The target is a DUF1292 domain-containing protein from Paenibacillus.

Target sequence: MNVHIESADMKKNEDGHFIGHTLFSIEGYKDSYELTFFSKRGKEWDYSINFAKESGKEEDLLTIDKLIEEDDDLFDQLLDAALDSMEPTASE

Starting nanobody, numbered sequentially along the chain: QLQLVESGGGLVQAGGSMRLSCAASGTLDIHAMGWHRQAPGKQRELVAKIRRSSTKYDDSVKGRFTISRDNTKNTVYLQMNSLKVEDTAVYYCAAWVLDDGYYEYWGQGTQVTVSS

The two are predicted to dock like this:
């Protein structure tokens, strides 16, 4: 499954929780989507999906939501795009 | 603490192949592993990164290099094929850890020299 990353971000909020977004499109689907990530400590991730721009075909949104839930590689790709947008702190 | 130990590297002729390995030891939960390289007079650059199973490659190595990970050993491998003189660099193993922050650990590096 070919995924195109349009943009991504991740930051820690004032409570120290991770909040991030990955905007993407998938081959075979015309709309752009946004996956929003939440995690308190970066170990367990909650996420939600929506259209990135204009609302498109809701059936496709639900299909992609299910694909992300069921495909660990797809989820990892989208999450890592958001994490890669952070500049890591070098550890000694 | 996390320690990264690279193995492999050395001299190889252009068109040849080489495999690098890197083992992580320690108790930290590793989010991703990968490789950077630094050629003489250049900035260090990401070569390849692997998360659980998804991968990312620098454009200059796509189709020639393959990264893989053995999750049971916390070990990452870089298979380098069709090597070019411009691949000559010090290759650094890297591990990314997500804990109360986002951290990057590096190995000592291993020299890869591609002669024509």
């Amino acid at each position: 499954m070919n995924v195109h990353i349009e943009s991504a971000d991740m930051k820690k909020n004032e409570d120290g929780h991770f909040i991030g977004h990955t905007l993407f499109s998938i081959e075979g689907y015309k709309d752009s989507y946004e996956l929003t990530f939440f995690s308190k400590r970066g170990k367990e991730w909650d996420y939600s999906i929506n259209f990135a721009k204009e609302s498109g075909k809701e059936e496709d949104l639900l299909t992609i939501d299910k694909l992300i839930e069921e495909d660990d590689d797809l989820f990892d790709q989208l999450l890592d795009a958001a994490l890669d947008s952070m500049e890591p702190t070098a550890s000694e | 603490q996390l320690q990264l130990v690279e193995s492999g590297g050395g001299l190889v002729q252009a068109g040849g192949s080489m495999r690098l390995s890197c083992a992580a030891s320690g108790t930290l939960d590793i989010h991703a592993m990968g490789w950077h390289r630094q050629a003489p007079g250049k900035q260090r650059e990401l070569v390849a990164k692997i998360r659980r199973s998804s991968t990312k490659y620098d454009d200059s190595v796509k189709g020639r290099f393959t990264i893989s990970r053995d999750n049971t050993k916390n070990t990452v491998y870089l298979q380098m094929n069709s090597l070019k003189v411009e691949d000559t660099a010090v290759y650094y193993c890297a591990a990314w850890v997500l804990d109360d922050g986002y951290y990057e650990y590096w190995g000592q590096g291993t020299q890869v020299t591609v002669s024509s």

All structures and outcomes here are computed predictions, with no experimental confirmation.

## Variant 1: S53N

Ser53, in the nanobody's CDR2 loop, hydrogen bonds to target Asp73. With S53N, predicted binding is essentially unchanged. The variant cannot be placed reliably on the target, so its contacts offer no explanation. The starting design remains the current lead.

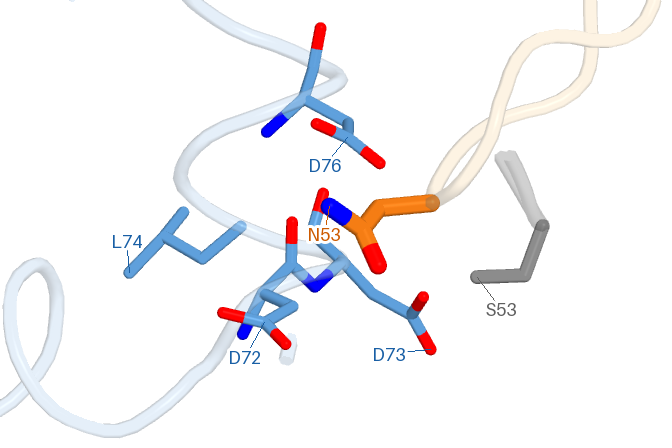
S53N overlaid on the earlier pose, with the old side chain in gray, the new one in orange and target Asp72, Asp73, Leu74 and Asp76 in blue. Here and below, any dashes link polar atoms that lie close in one sampled model; the text goes by what most predictions agree on, which may be fewer bonds.

## Variant 2: R52N

R52N replaces a CDR2 arginine that forms salt bridges with target Asp72 and Asp76. The change is predicted to be harmless, but is not kept. Asn52 hydrogen bonds to Asp76, and binder Arg51 gains a salt bridge to the same residue, which may offset the loss.

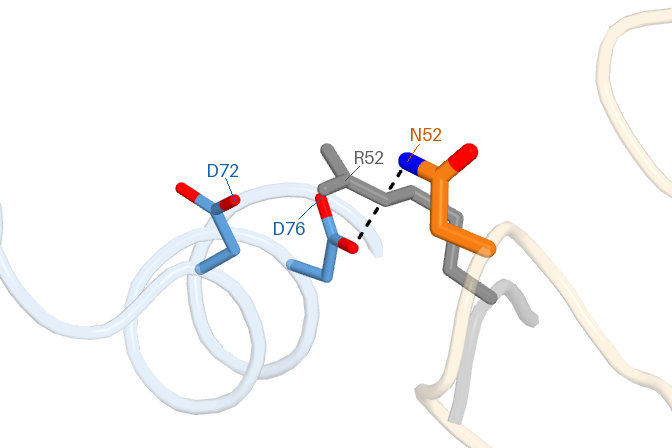
R52N beside target Asp72 and Asp76.

## Variant 3: G101S

In CDR3, Gly101 only grazes target Lys12 and Phe18. G101S leaves the modelled interface about as good as before, and the lead stands. Ser101 hydrogen bonds to Lys12, a gain perhaps cancelled as binder Lys56 and Glu104 lose bonds to target Asp84 and Ser91, respectively.

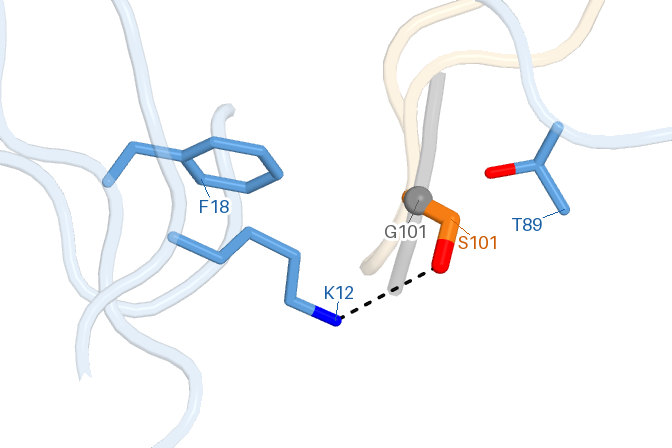
G101S with target Lys12, Phe18 and Thr89.

## Variant 4: H31R and Y103F

H31R changes a CDR1 histidine resting on target Leu83, while Y103F changes a CDR3 tyrosine lying against target Thr89. The modelled interface improves, and this becomes the current lead.

Both contacts survive, and Arg31 adds salt bridges to target Asp76 and Asp80, although binder Arg51 and Lys56 lose theirs to Asp80 and Asp84, respectively. A positive charge facing this acidic helix is a plausible reason for the gain, but neither change is tested alone.

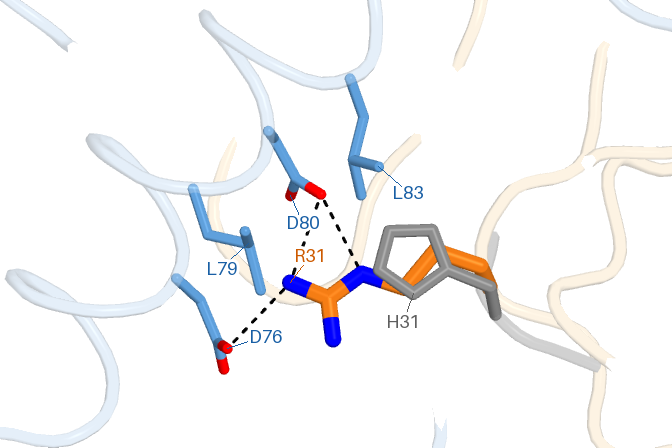
H31R with target Asp76, Leu79, Asp80 and Leu83.

## Variant 5: R31Y and L98V

R31Y replaces that salt-bridging arginine, and L98V shortens a CDR3 leucine touching target Phe18, Gly42 and Leu83. Together they are predicted to be tolerated, though neither is carried forward.

Tyr31 keeps the Leu83 contact and hydrogen bonds to target Asp80, while Val98 retains Phe18 and Gly42. New polar contacts between CDR2 and the acidic helix may make up for what is lost.

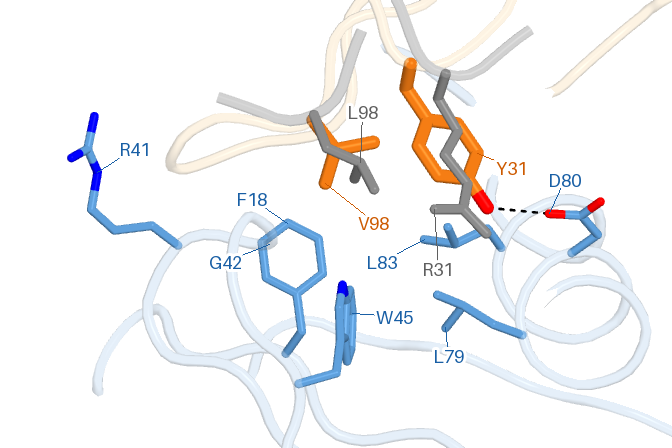
R31Y and L98V among target Phe18, Gly42, Asp80 and Leu83.

## Variant 6: Y102I

Tyr102 in CDR3 lies against target Met86 and Pro88, and its backbone pairs with that of target Thr89. Y102I is predicted to be severely damaging and is dropped. No reliable binding pose emerges. Isoleucine, branched close to the backbone, may be a poor substitute for a broad ring against this loop.

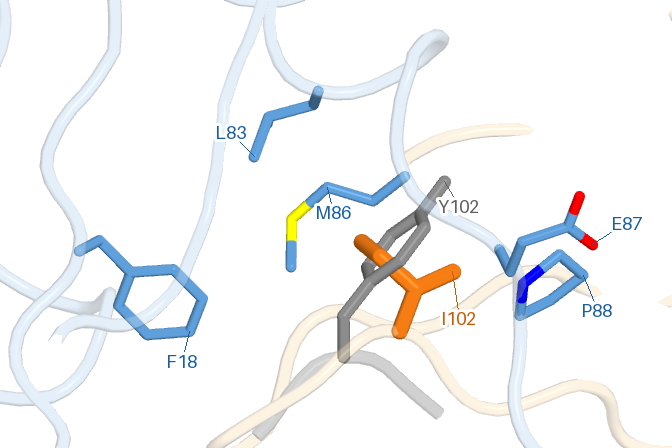
Y102I near target Phe18, Leu83, Met86 and Pro88.

## Variant 7: E104L

E104L changes a CDR3 glutamate that touches target Pro88 and forms backbone hydrogen bonds with target Thr89 and Ser91. Predicted binding is about the same, so the lead keeps glutamate. Leu104 preserves all these contacts, probably because backbone pairing depends little on this side chain.

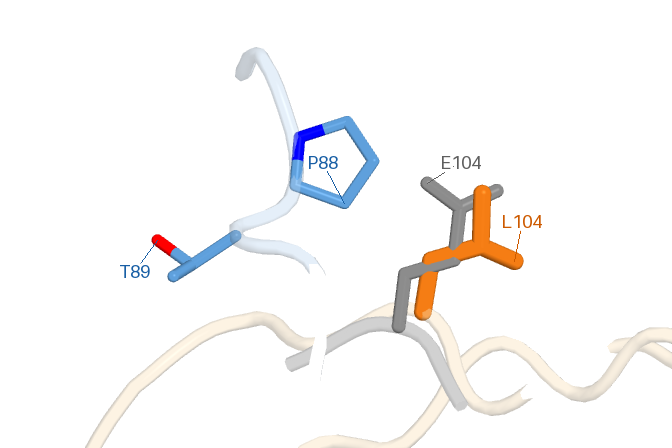
E104L beside target Pro88 and Thr89.

## Variant 8: R52G

In the current lead, Arg52 leans on target Asp76 and forms a salt bridge with it. R52G is expected to reduce affinity and is set aside. The variant's pose is uncertain, but glycine offers no side chain to meet Asp76, as arginine and asparagine both do, and it may loosen CDR2.

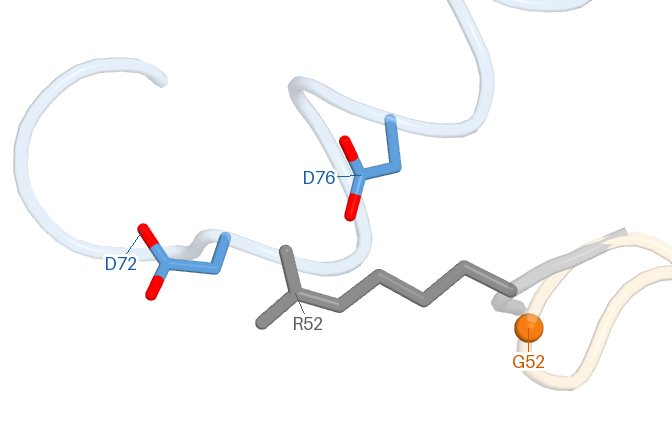
R52G overlaid on the earlier pose, near target Asp72 and Asp76.

## Variant 9: L98F and Y102M

L98F enlarges the leucine facing target Phe18, Gly42 and Leu83, while Y102M replaces the ring on target Met86 and Pro88. The modelled interface deteriorates, and the lead is retained.

Phe98 additionally reaches target Trp45 but loses a backbone hydrogen bond to target Lys43. Met102 trades Met86 for Leu83, and binder Trp96 leaves Pro88. CDR3 may fit less well overall, though either change could be responsible.

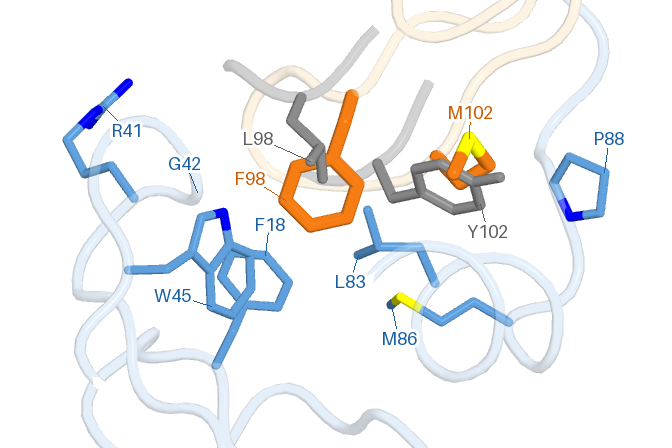
L98F and Y102M with target Phe18, Trp45, Leu83, Met86 and Pro88.

## Variant 10: S53A

Binder Ser53 now touches target Asp73 and hydrogen bonds to its backbone. Removing the hydroxyl with S53A is predicted to be helpful, giving a new lead. Ala53 still touches Asp73 and gains no new partner. The hydrogen bond appears dispensable, but the contacts do not explain the improvement.

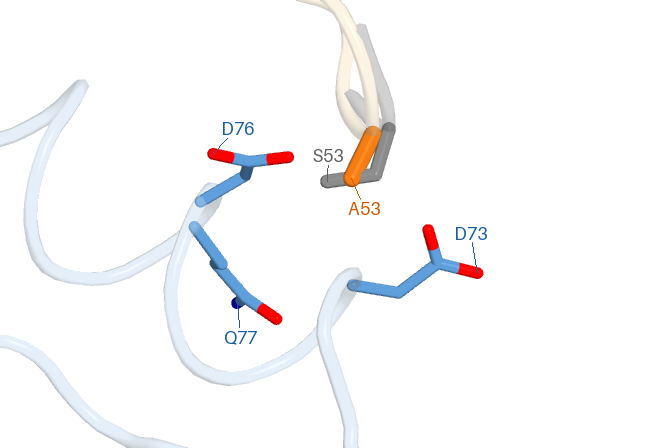
S53A beside target Asp73, Asp76 and Gln77.

## Variant 11: F103E

F103E puts an acid in place of the CDR3 ring that rests on target Thr89. Predicted binding is sharply reduced, so phenylalanine stays. There is no dependable pose to inspect, but losing the aromatic surface shared by tyrosine and phenylalanine, or adding negative charge near an acidic target, could account for it.

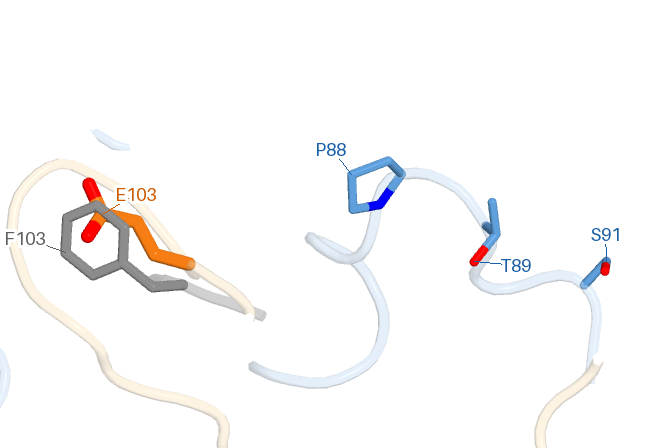
F103E with target Pro88, Thr89 and Ser91.

## Variant 12: R52Y

Binder Arg52 still lies against target Asp76, now without a salt bridge. R52Y is predicted to be very harmful and is discarded. Its placement on the target is unclear. A rigid, bulky ring may not fit where flexible arginine does and where, in an earlier design, asparagine is tolerated.

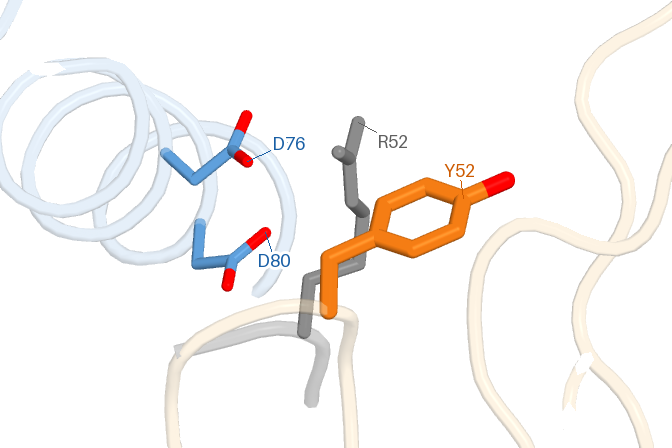
R52Y near target Asp76 and Asp80.

## Variant 13: R51S

Arg51 in CDR2 contacts target Asp80 and Asp84, forming a salt bridge with the latter. R51S is expected to enhance affinity and joins the current lead.

Ser51 keeps only the Asp80 contact, but binder Ala53 now touches target Asp76 and Gln77 and hydrogen bonds to Asp80 through its backbone. The smaller side chain seems to let CDR2 settle against the helix, which may be worth more than the salt bridge.

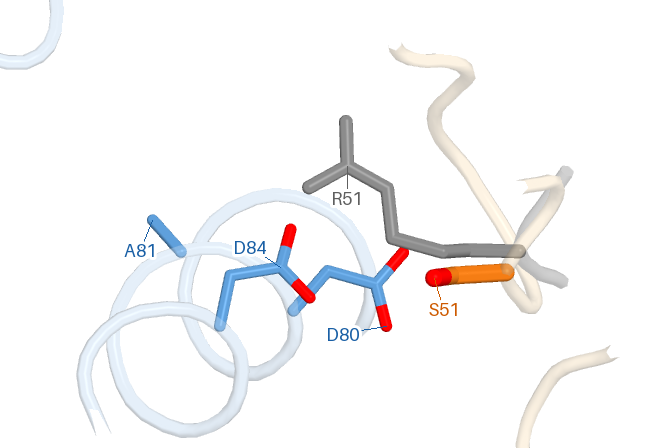
R51S with target Asp80, Ala81 and Asp84.

## Variant 14: K49A

K49A removes the CDR2 lysine that forms a salt bridge with target Asp84. The modelled interface deteriorates drastically, and Lys49 is retained. The variant has no trustworthy pose. With binder Arg51 already gone, the lysine is Asp84's only salt-bridge partner, which may make it hard to spare.

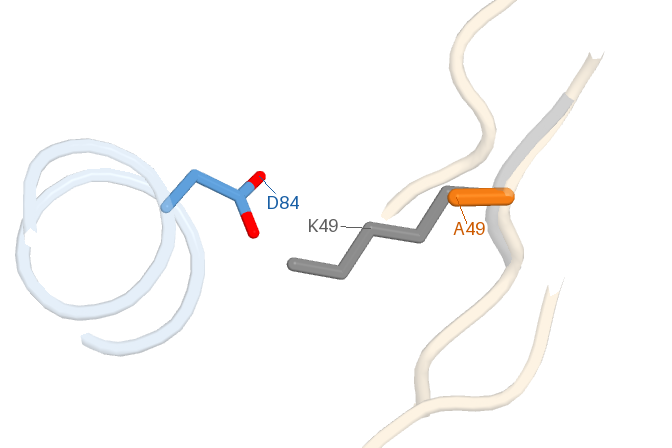
K49A overlaid on the earlier pose, beside target Asp84.

## Variant 15: S54R

Ser54 in CDR2 hydrogen bonds to target Asp80 through both side chain and backbone. S54R is expected to reduce affinity greatly and is not adopted. Arg54 touches Asp80 and target Ala81 and forms a salt bridge with target Asp84, but the serine's hydrogen bonds disappear. Close fit apparently matters more here than added charge.

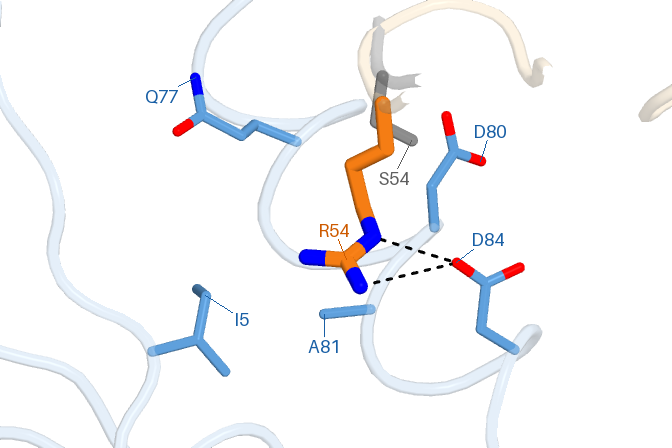
S54R among target Gln77, Asp80, Ala81 and Asp84.

## Variant 16: E104L

E104L returns, on a lead that now includes S53A and R51S. Glu104 still touches target Pro88 and pairs with the backbone of target Thr89 and Ser91. This time the change is predicted to be advantageous, and it is kept.

Leu104 holds those contacts and adds a backbone hydrogen bond to Ser91. CDR2 also shifts: Ser51 bonds to target Asp84 and Arg52 reaches target Gln77 and Asp80, while Ala53 gives up its recently gained interactions. The same change is neutral in variant 7, so its value seems to depend on the rest of the binder.

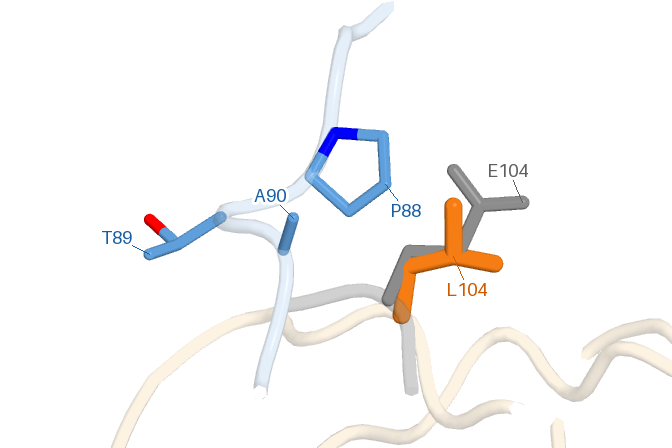
E104L with target Pro88, Thr89 and Ala90.

## What this target wants

The best design carries H31R, R51S, S53A, Y103F and E104L. Its interface is modelled with confidence, and predicted binding is greatly improved over the start.

Final sequence: QLQLVESGGGLVQAGGSMRLSCAASGTLDIRAMGWHRQAPGKQRELVAKISRASTKYDDSVKGRFTISRDNTKNTVYLQMNSLKVEDTAVYYCAAWVLDDGYFLYWGQGTQVTVSS

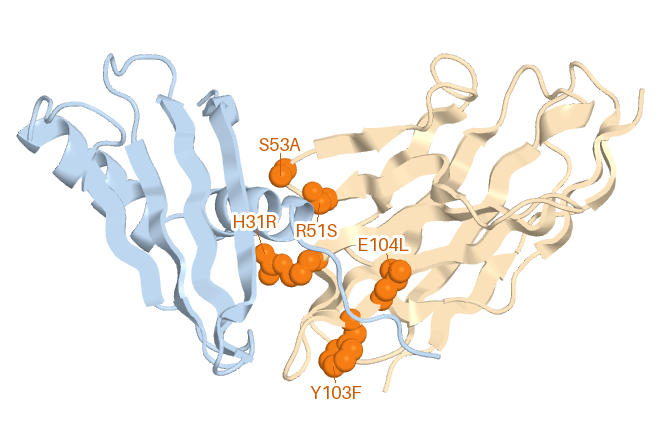
The whole final complex, with the target in pale blue, the binder in pale orange and side chains that differ from the start as orange spheres.

Along the target's acidic helix, the predictions favor selectively placed positive charge: binder Arg31 against Asp76 and Asp80, and especially Lys49 against Asp84. Tyrosine is also tolerated at 31, at least alongside L98V. Nearby, they favor small residues at binder positions 51, 53 and 54, where arginine at either 51 or 54 fares worse than serine despite making a salt bridge. Position 52 accepts arginine or, in the starting design, asparagine, while glycine and tyrosine are disfavored.

In CDR3, the predictions favor an aliphatic residue at 98 near target Gly42, aromatic rings at 102 and 103 along the target loop from Met86 to Thr89, and backbone pairing from 102 and 104 to target Thr89 and Ser91. Leucine is preferred at 104 once CDR2 carries its smaller residues. They argue most strongly against isoleucine at 102, glutamate at 103, tyrosine at 52, arginine at 54 and trimming Lys49 to alanine.